# Mutating a nanobody against an ATP synthase subunit

The target is a Candidatus Wildermuthbacteria protein containing the N-terminal domain of the ATP synthase F1 delta/epsilon subunit.

Target sequence: MMFPLSIFAFDREVFTGSARSLSVPGALGRMQILPDHIPIVSSLVAGEVVIEKEDGTRETLPIESGILEVNKKEVVALVNF

Starting nanobody (VHH): QVQLQESGGGLVQPGGSLRLSCAASGSTFSDLVMGWYRQDPGKGRELVALILTNGRTRYAGSVKGRFTISRDNAKNTVYLEMSSLKPEDTAVYYCNALAKDSGGIIVRFWGQGTQVTVSS

This is the structural model for those sequences.
């Protein structure tokens, strides 16, 4: 089971596709986003964003900061490297 | 400190069109990521469209092909051109700006919102 995910930097699209999970460095600790996660808005701190992609492979993004938005239709993040 | 002022909302019939505008001040506009969000009564706020500093755009699936976000950096203004409007597009539409502060932290600014009502 998967969810739509879009990750942007200020000046480019970083990732668009389906993900099995997303692990992020939330301000209050690391968070894992799975399909059907409750809606949230969270600040991201320095750390690694880990995308488990549709094919089961992982992509890791070392970020300096970000904002994560989860809603019923999709997950969107804006990150700063 | 970024200030945002929306305009262009109103009442339209289904199938109609509207153009929303949002004037920004208080920061270098070309460095901002700009967007439009909307909120139905009793529901959460959702992303409608996003435009990056390089002009790259992203749309919610429900509006793709009907709405167009654009920016005019010379006028410090972002637009949302809405066509083929449906009753489910009825919402308060908010302009949103994302900026980096001096420490690299992403800071979000909101306008006051403009009402769009699609009704026969």
């Amino acid at each position: 089971m998967m969810f739509p995910l879009s990750i942007f930097a200020f000046d480019r699209e970083v990732f668009t596709g389906s993900a099995r999970s997303l692990s992020v460095p939330g301000a209050l600790g690391r968070m894992q986003i799975l399909p059907d996660h409750i809606p949230i808005v969270s600040s991201l701190v320095a750390g690694e964003v880990v995308i488990e992609k549709e094919d089961g492979t992982r992509e890791t993004l070392p970020i300096e900061s970000g904002i994560l938005e989860v809603n019923k239709k999709e997950v969107v993040a804006l990150v700063n490297f | 400190q970024v200030q945002l002022q929306e305009s262009g909302g109103g009442l339209v019939q289904p199938g109609g069109s509207l153009r929303l505008s949002c004037a920004a001040s208080g920061s270098t506009f070309s460095d901002l990521v700009m967007g439009w969000y909307r909120q139905d009564p009793g529901k959460g706020r959702e992303l409608v469209a996003l435009i990056l500093t390089n002009g790259r755009t992203r749309y919610a699936g429900s509006v793709k092909g009907r709405f167009t976000i654009s920016r005019d950096n010379a006028k410090n203004t972002v637009y949302l051109e809405m066509s083929s409007l449906k009753p489910e597009d009825t919402a308060v539409y908010y302009c949103n700006a994302l900026a980096k502060d001096s420490g690299g932290i992403i800071v979000r600014f909101w306008g006051q919102g403009t009402q769009v009502t699609v009704s026969s």

The site consists mostly of strands. Target F8, I67, V76 and L78 offer hydrophobic surface, as does F10 in an adjoining loop, while polar residues include D11, R12, E13, S65, E69, E74 and N80. The binder meets them with all three CDRs and part of its framework. Numbering runs sequentially along each chain and follows no antibody scheme.

All structures and binding outcomes here are computed, and none has been checked by experiment. Each candidate is made from the parent sequence, the best design so far, and replaces it only if predicted to bind better.

## 1. N54→W

Binder N54, in CDR2, rests against target D11 and hydrogen-bonds to its backbone. With N54→W, the binder ends up binding worse in the prediction. Tryptophan spreads across target residues F10 to E13, but that hydrogen bond disappears, as does the backbone pairing of binder T53 with target F10. The bulky ring probably pushes CDR2 out of position.

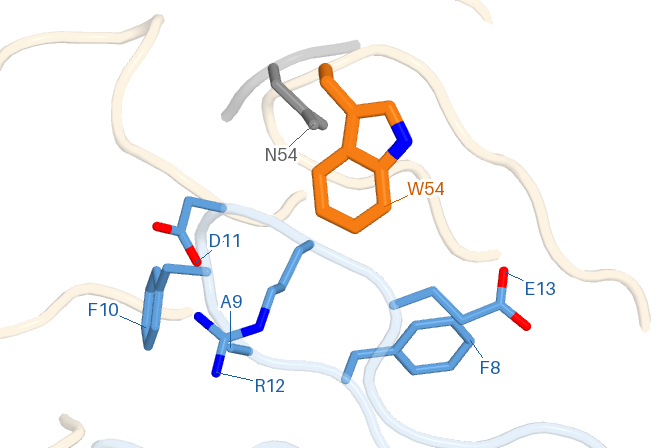
N54→W beside target F8 to E13, with the old side chain gray, the new one orange and target residues blue. Each close-up shows one of several predicted models, with close polar atoms joined by dashes; the text counts only contacts that most of the models share.

## 2. L50→F and L98→V

Binder L50 (CDR2) contacts target F8, and binder L98 (CDR3) contacts target L78. If you make both mutations, predicted binding stays put, so the parent is retained. F50 additionally reaches target V76, while V98 still touches L78. Both positions remain hydrophobic, which may explain the tolerance, although a gain and a loss could also cancel.

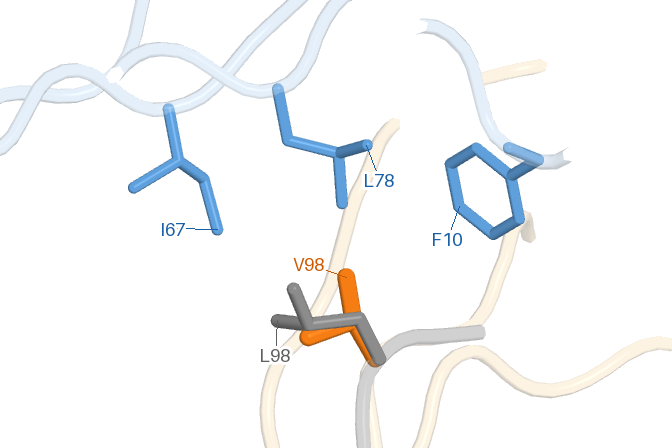
L98→V with target F10, I67 and L78.

## 3. L52→Y

Binder L52, in CDR2, lies against target F8 and R12. The L52→Y variant's predicted grip is far looser than before. No reliable binding arrangement emerges, so its contacts cannot be read. A rigid aromatic ring may fit this spot less readily than leucine.

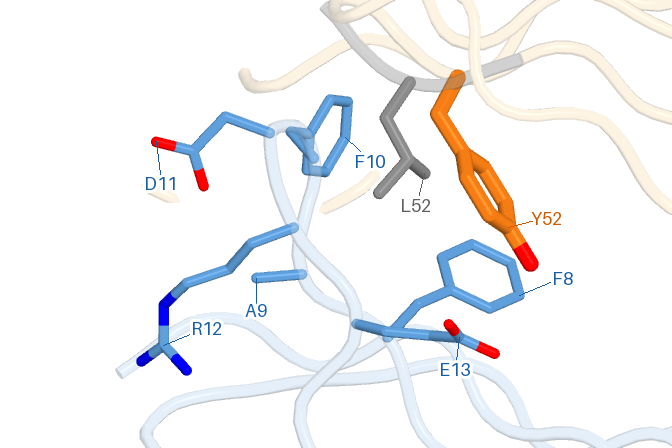
L52→Y with target F8 to E13.

## 4. T53→V and K100→S

Binder T53 (CDR2) packs against target F10 and hydrogen-bonds to its backbone through both main chain and side chain. Binder K100 (CDR3) touches target F10 and N80, hydrogen-bonding to the latter. Against the parent sequence, the predicted result is a tie, and neither mutation is kept.

Valine lacks threonine's hydroxyl but preserves the backbone pairing and adds contact with target D11. Serine still bonds to target N80. Neither the hydroxyl nor the lysine's charge appears essential.

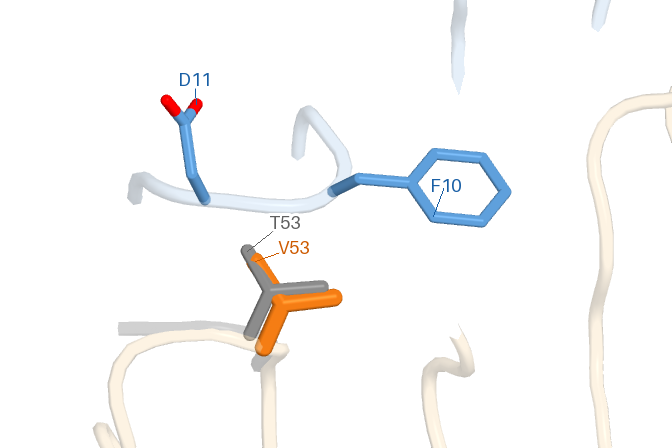
T53→V with target F10 and D11.

## 5. L52→F and G104→H

Binder L52 contacts target F8 and R12, while the backbone of binder G104 (CDR3) hydrogen-bonds to target S65 and N80. With the parent as the baseline, this pair sharply lowers predicted affinity.

F52 touches target residues F8 through R12, but H104 loses the bond to N80, and the salt bridge from binder R56 to target E13 breaks. Either ring could be responsible. As with W54, wider contact does not ensure a better prediction.

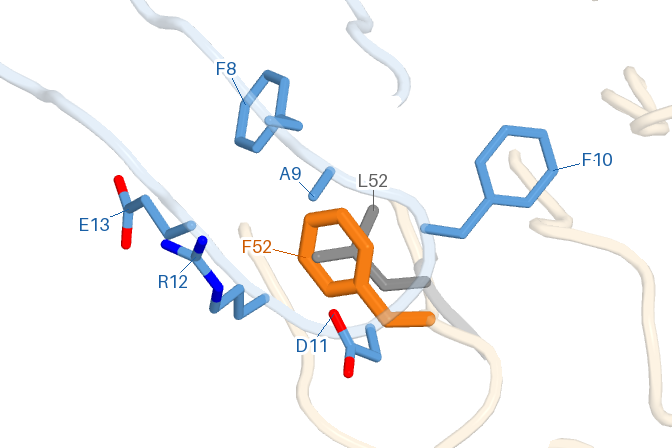
L52→F with target F8 to E13.

## 6. I106→V and R108→Y

In CDR3, binder I106 nestles among target F10, G66, I67, L78 and V79. Binder R108 touches target I67 and forms a salt bridge with E69. With both mutations, the binder ends up binding far worse in the model, and its placement is uncertain. Valine would fill less of the hydrophobic patch and tyrosine cannot form the salt bridge, but their effects cannot be separated.

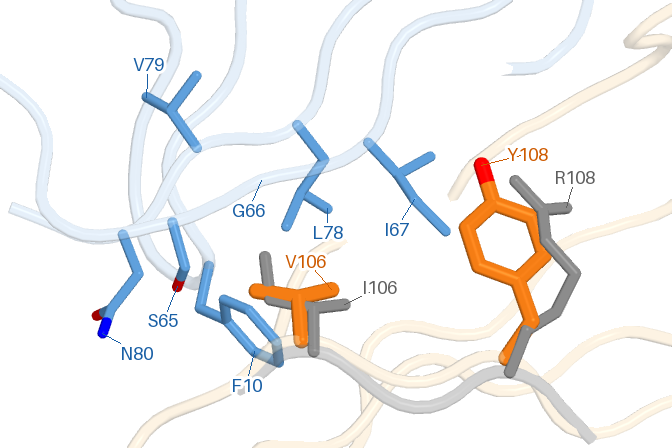
I106→V and R108→Y with target F10, S65 to I67 and L78 to N80.

## 7. V33→P

Binder V33, in CDR1, sits against target F10 and L78. If you make V33→P, predicted binding goes down steeply, leaving no trustworthy complex. Proline restricts the backbone and removes an amide hydrogen, so it may distort the binder beneath this hydrophobic contact.

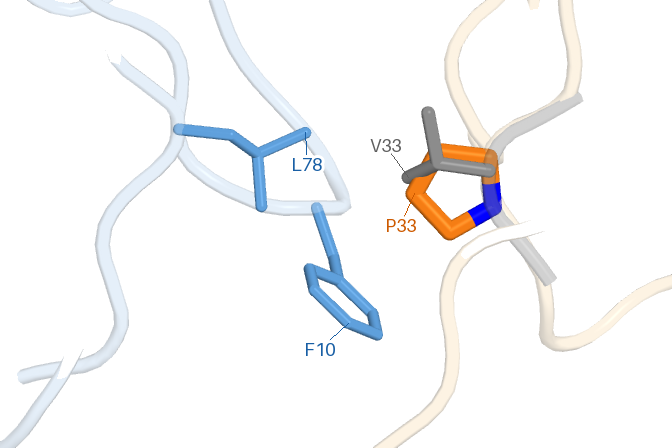
V33→P with target F10 and L78.

## 8. L98→F and G104→N

Binder L98 touches only target L78, and binder G104 bonds through its backbone to target S65 and N80. This candidate's predicted grip is far tighter than before, and it becomes the parent sequence.

F98 spans target F10, I67 and L78, plausibly filling hydrophobic space that leucine leaves open. N104 retains the backbone bonds and adds side-chain hydrogen bonds to target E64 and N80. This candidate alone cannot apportion the credit.

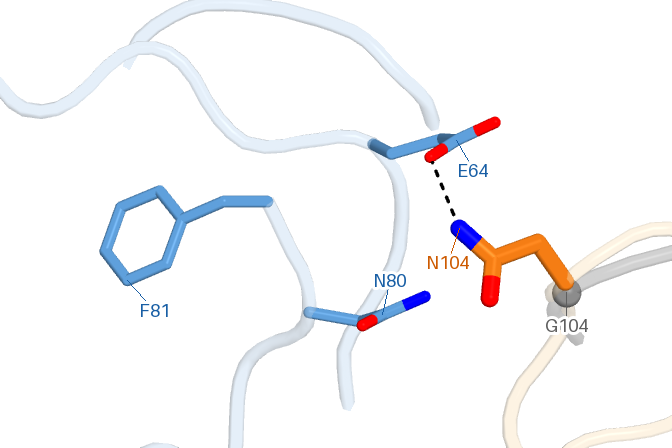
G104→N with target E64, N80 and F81.

## 9. L52→T and A99→P

Binder L52 lies against target F8 and R12, whereas binder A99 (CDR3) only grazes target F10. In the predicted comparison, the advantage goes to the parent by a wide margin. The model cannot place the variant with confidence. Threonine offers less hydrophobic surface, and proline could bend CDR3 immediately beside binder F98.

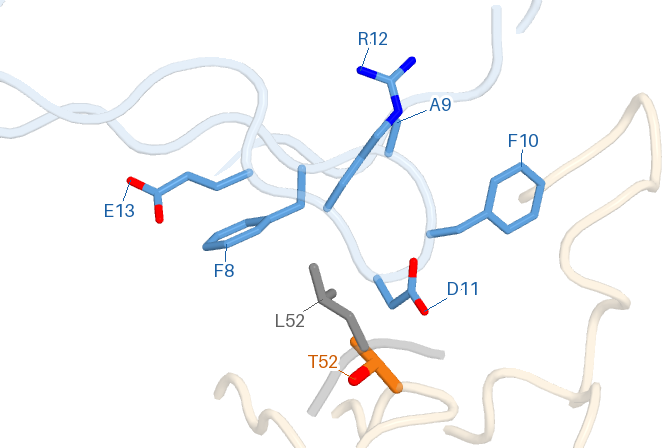
L52→T with target F8 to E13.

## 10. N54→K and K100→L

Binder N54 touches target D11 and bonds to its backbone, while binder K100 contacts target F10 and bonds to N80. Relative to the parent, the pair raises predicted affinity, and both mutations are carried forward.

K54 and L100 keep the packing but lose those hydrogen bonds, and binder N104 loses its backbone bond to target N80. Leucine may better suit the ring of target F10, and lysine may complement the acidic D11, although no salt bridge appears. Neither explanation is tested alone.

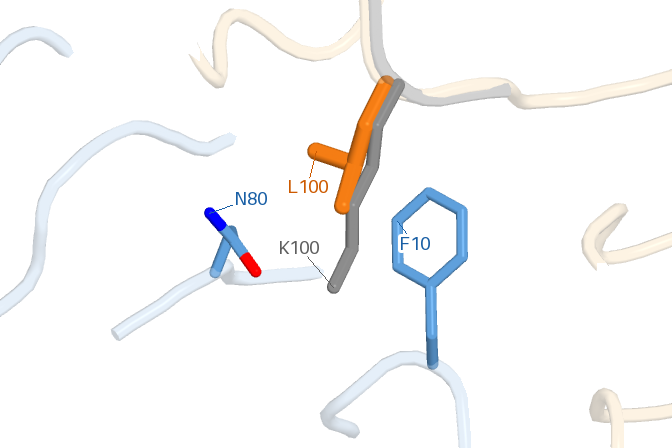
K100→L with target F10 and N80.

## 11. T53→D

Binder T53 packs against target F10 and pairs with its backbone. As for T53→D, the binder ends up with far worse predicted binding and no dependable docking arrangement. Since valine is tolerated here in candidate 4, charge is the likelier problem: aspartate would sit between a hydrophobic ring and the similarly negative target D11.

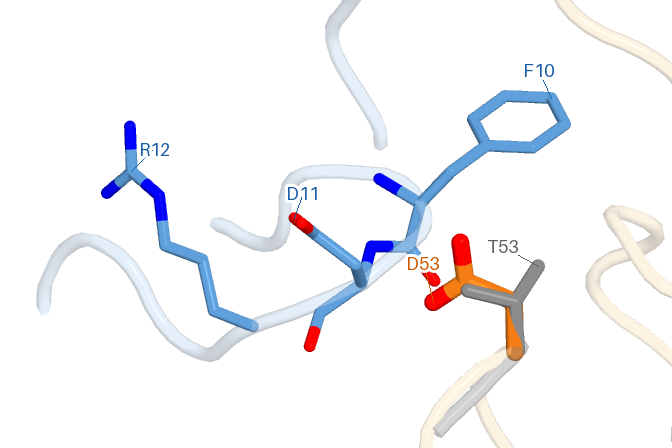
T53→D superposed on the parent's pose, with target F10, D11 and R12.

## 12. A99→P and L100→A

Binder A99 makes marginal contact with target F10, and binder L100 rests on target F10 and N80. If you make these mutations, predicted binding drops sharply, with no well-defined complex. Alanine gives up packing, but the small serine is tolerated at position 100 in candidate 4. Suspicion therefore leans toward the proline, shared with candidate 9.

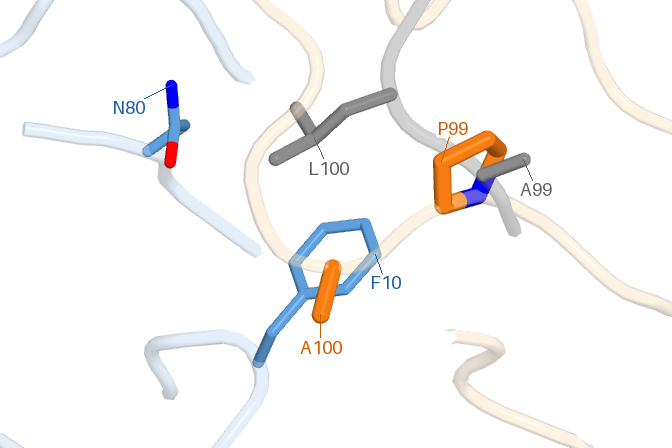
L100→A and A99→P superposed on the parent's pose, with target F10 and N80.

## 13. L52→Q and A99→M

Binder L52 now contacts target F8, D11 and R12, while binder A99 just brushes target F10. The variant's predicted grip is much looser than before, and its position is unresolved. Glutamine would put a polar amide against target F8, and methionine might crowd CDR3. Either could account for the loss.

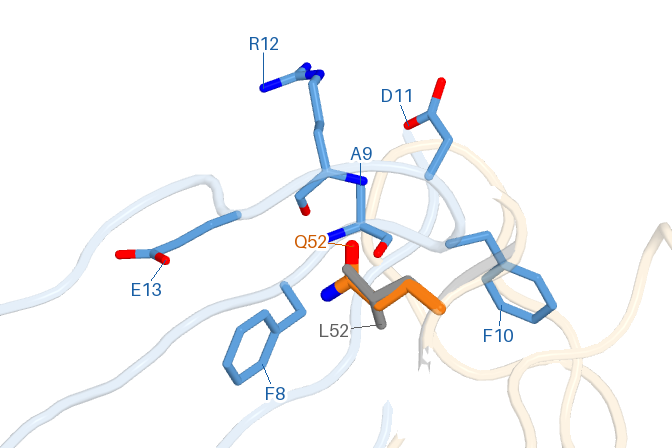
L52→Q superposed on the parent's pose, with target F8 to E13.

## 14. T53→M and K54→L

Binder T53 packs and hydrogen-bonds at target F10, and binder K54 lies against target D11. Between variant and parent, the predicted advantage goes to the parent.

M53 keeps the backbone pairing and reaches target D11, but lacks the hydroxyl bond. L54 still touches D11, while binder L52 no longer does. Surrounding an acidic residue with two hydrophobic side chains, and removing a nearby positive charge, may be unfavorable.

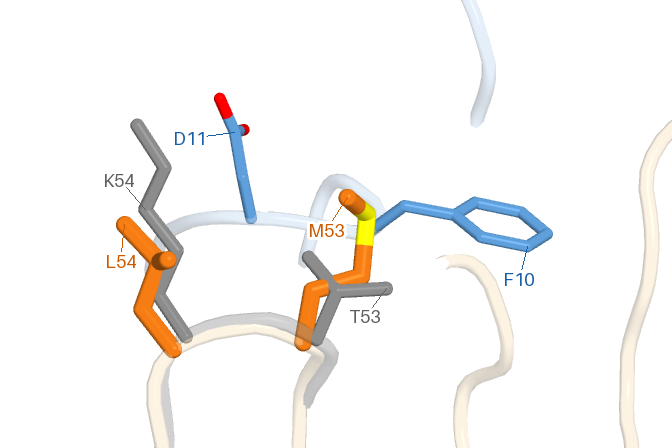
T53→M and K54→L with target F10 and D11.

## 15. L52→Y and I106→P

Binder L52 touches target F8, D11 and R12, and binder I106 contacts target F10, S65 to I67 and L78 to N80. Against the parent baseline, the pair greatly lowers predicted affinity.

Y52 trades target R12 for F10, and P106 no longer reaches target V79 or N80. Binder E46 gains a salt bridge to target K73, but binder Y37 and R56 lose their bonds to target E69 and E13, respectively. The whole interface seems to shift. Y52 alone is damaging in candidate 3, so the proline's share is unclear.

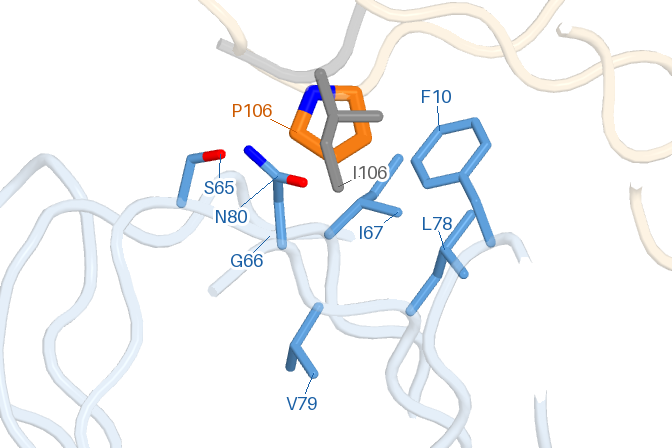
I106→P with target F10, S65 to I67 and L78 to N80.

## 16. R58→H

Binder R58, in CDR2, packs against target F8 and forms a salt bridge with target E74. With R58→H, the binder ends up binding better in the prediction, giving a new parent sequence.

Histidine keeps the F8 contact and replaces the salt bridge with a hydrogen bond to E74. The contacts do not explain the gain, though a compact ring may sit against F8 more readily than a long, flexible arginine.

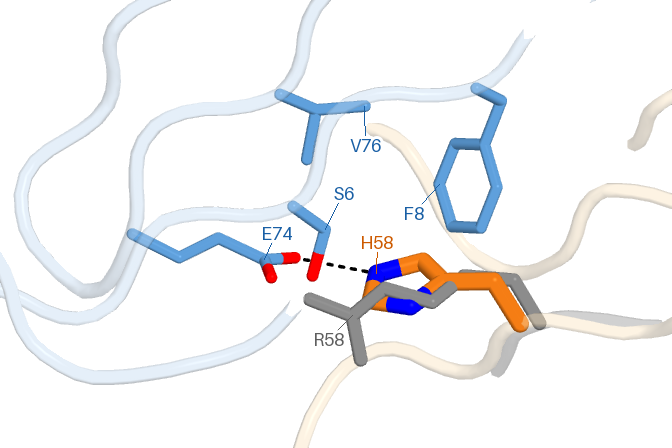
R58→H with target S6, F8, E74 and V76.

## 17. N104→G

In the current parent, binder N104 bonds to target S65 and N80 through its backbone only. If you restore glycine, predicted binding stays about level, and N104 is retained. G104 makes the same bonds, so the asparagine side chain seems dispensable here. This points to F98 as the main source of the gain in candidate 8, although the surrounding sequence has since changed.

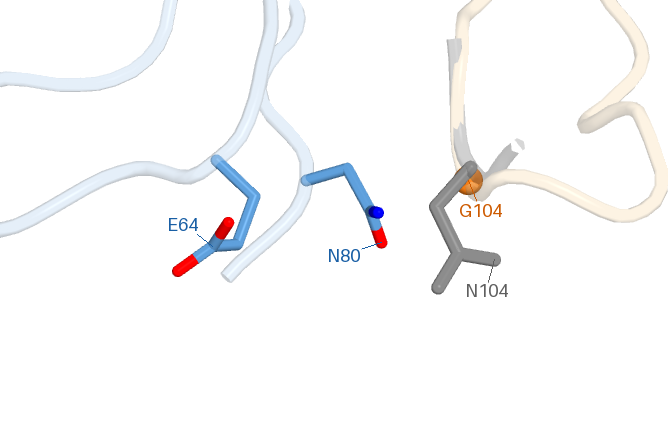
N104→G with target E64 and N80.

## The resulting design

The best design is candidate 16, carrying N54→K, R58→H, L98→F, K100→L and G104→N. It has a confidently modelled interface and is predicted to bind far better than the starting nanobody.

Final sequence: QVQLQESGGGLVQPGGSLRLSCAASGSTFSDLVMGWYRQDPGKGRELVALILTKGRTHYAGSVKGRFTISRDNAKNTVYLEMSSLKPEDTAVYYCNAFALDSGNIIVRFWGQGTQVTVSS

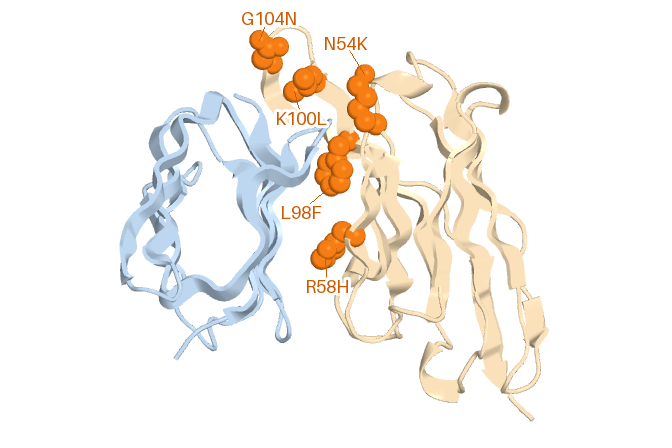
The final complex, with the target pale blue, the binder pale orange and side chains that differ from the start as orange spheres.

## What the target wants

The predictions favor hydrophobic coverage of target F10, I67 and L78, supplied by binder V33, F98, L100 and I106, with an aromatic ring at 98 the likeliest major gain. Against target F8, they favor leucine at binder position 52 and histidine at 58.

Around this core, they favor preserving the backbone hydrogen bonds from binder 53 to target F10 and from binder 104 to target S65 and N80. Threonine or valine suits 53, and glycine or asparagine suits 104. The best design also faces the target's acidic residues with polar or basic partners: binder K54 at D11, R56 at E13, H58 at E74, and Y37 and R108 at E69.

The predictions disfavor tyrosine at 52, aspartate at 53, tryptophan at 54 and proline at 33. Other replacements at 52, and any at 99 or 106, also fare poorly, though only in paired mutations.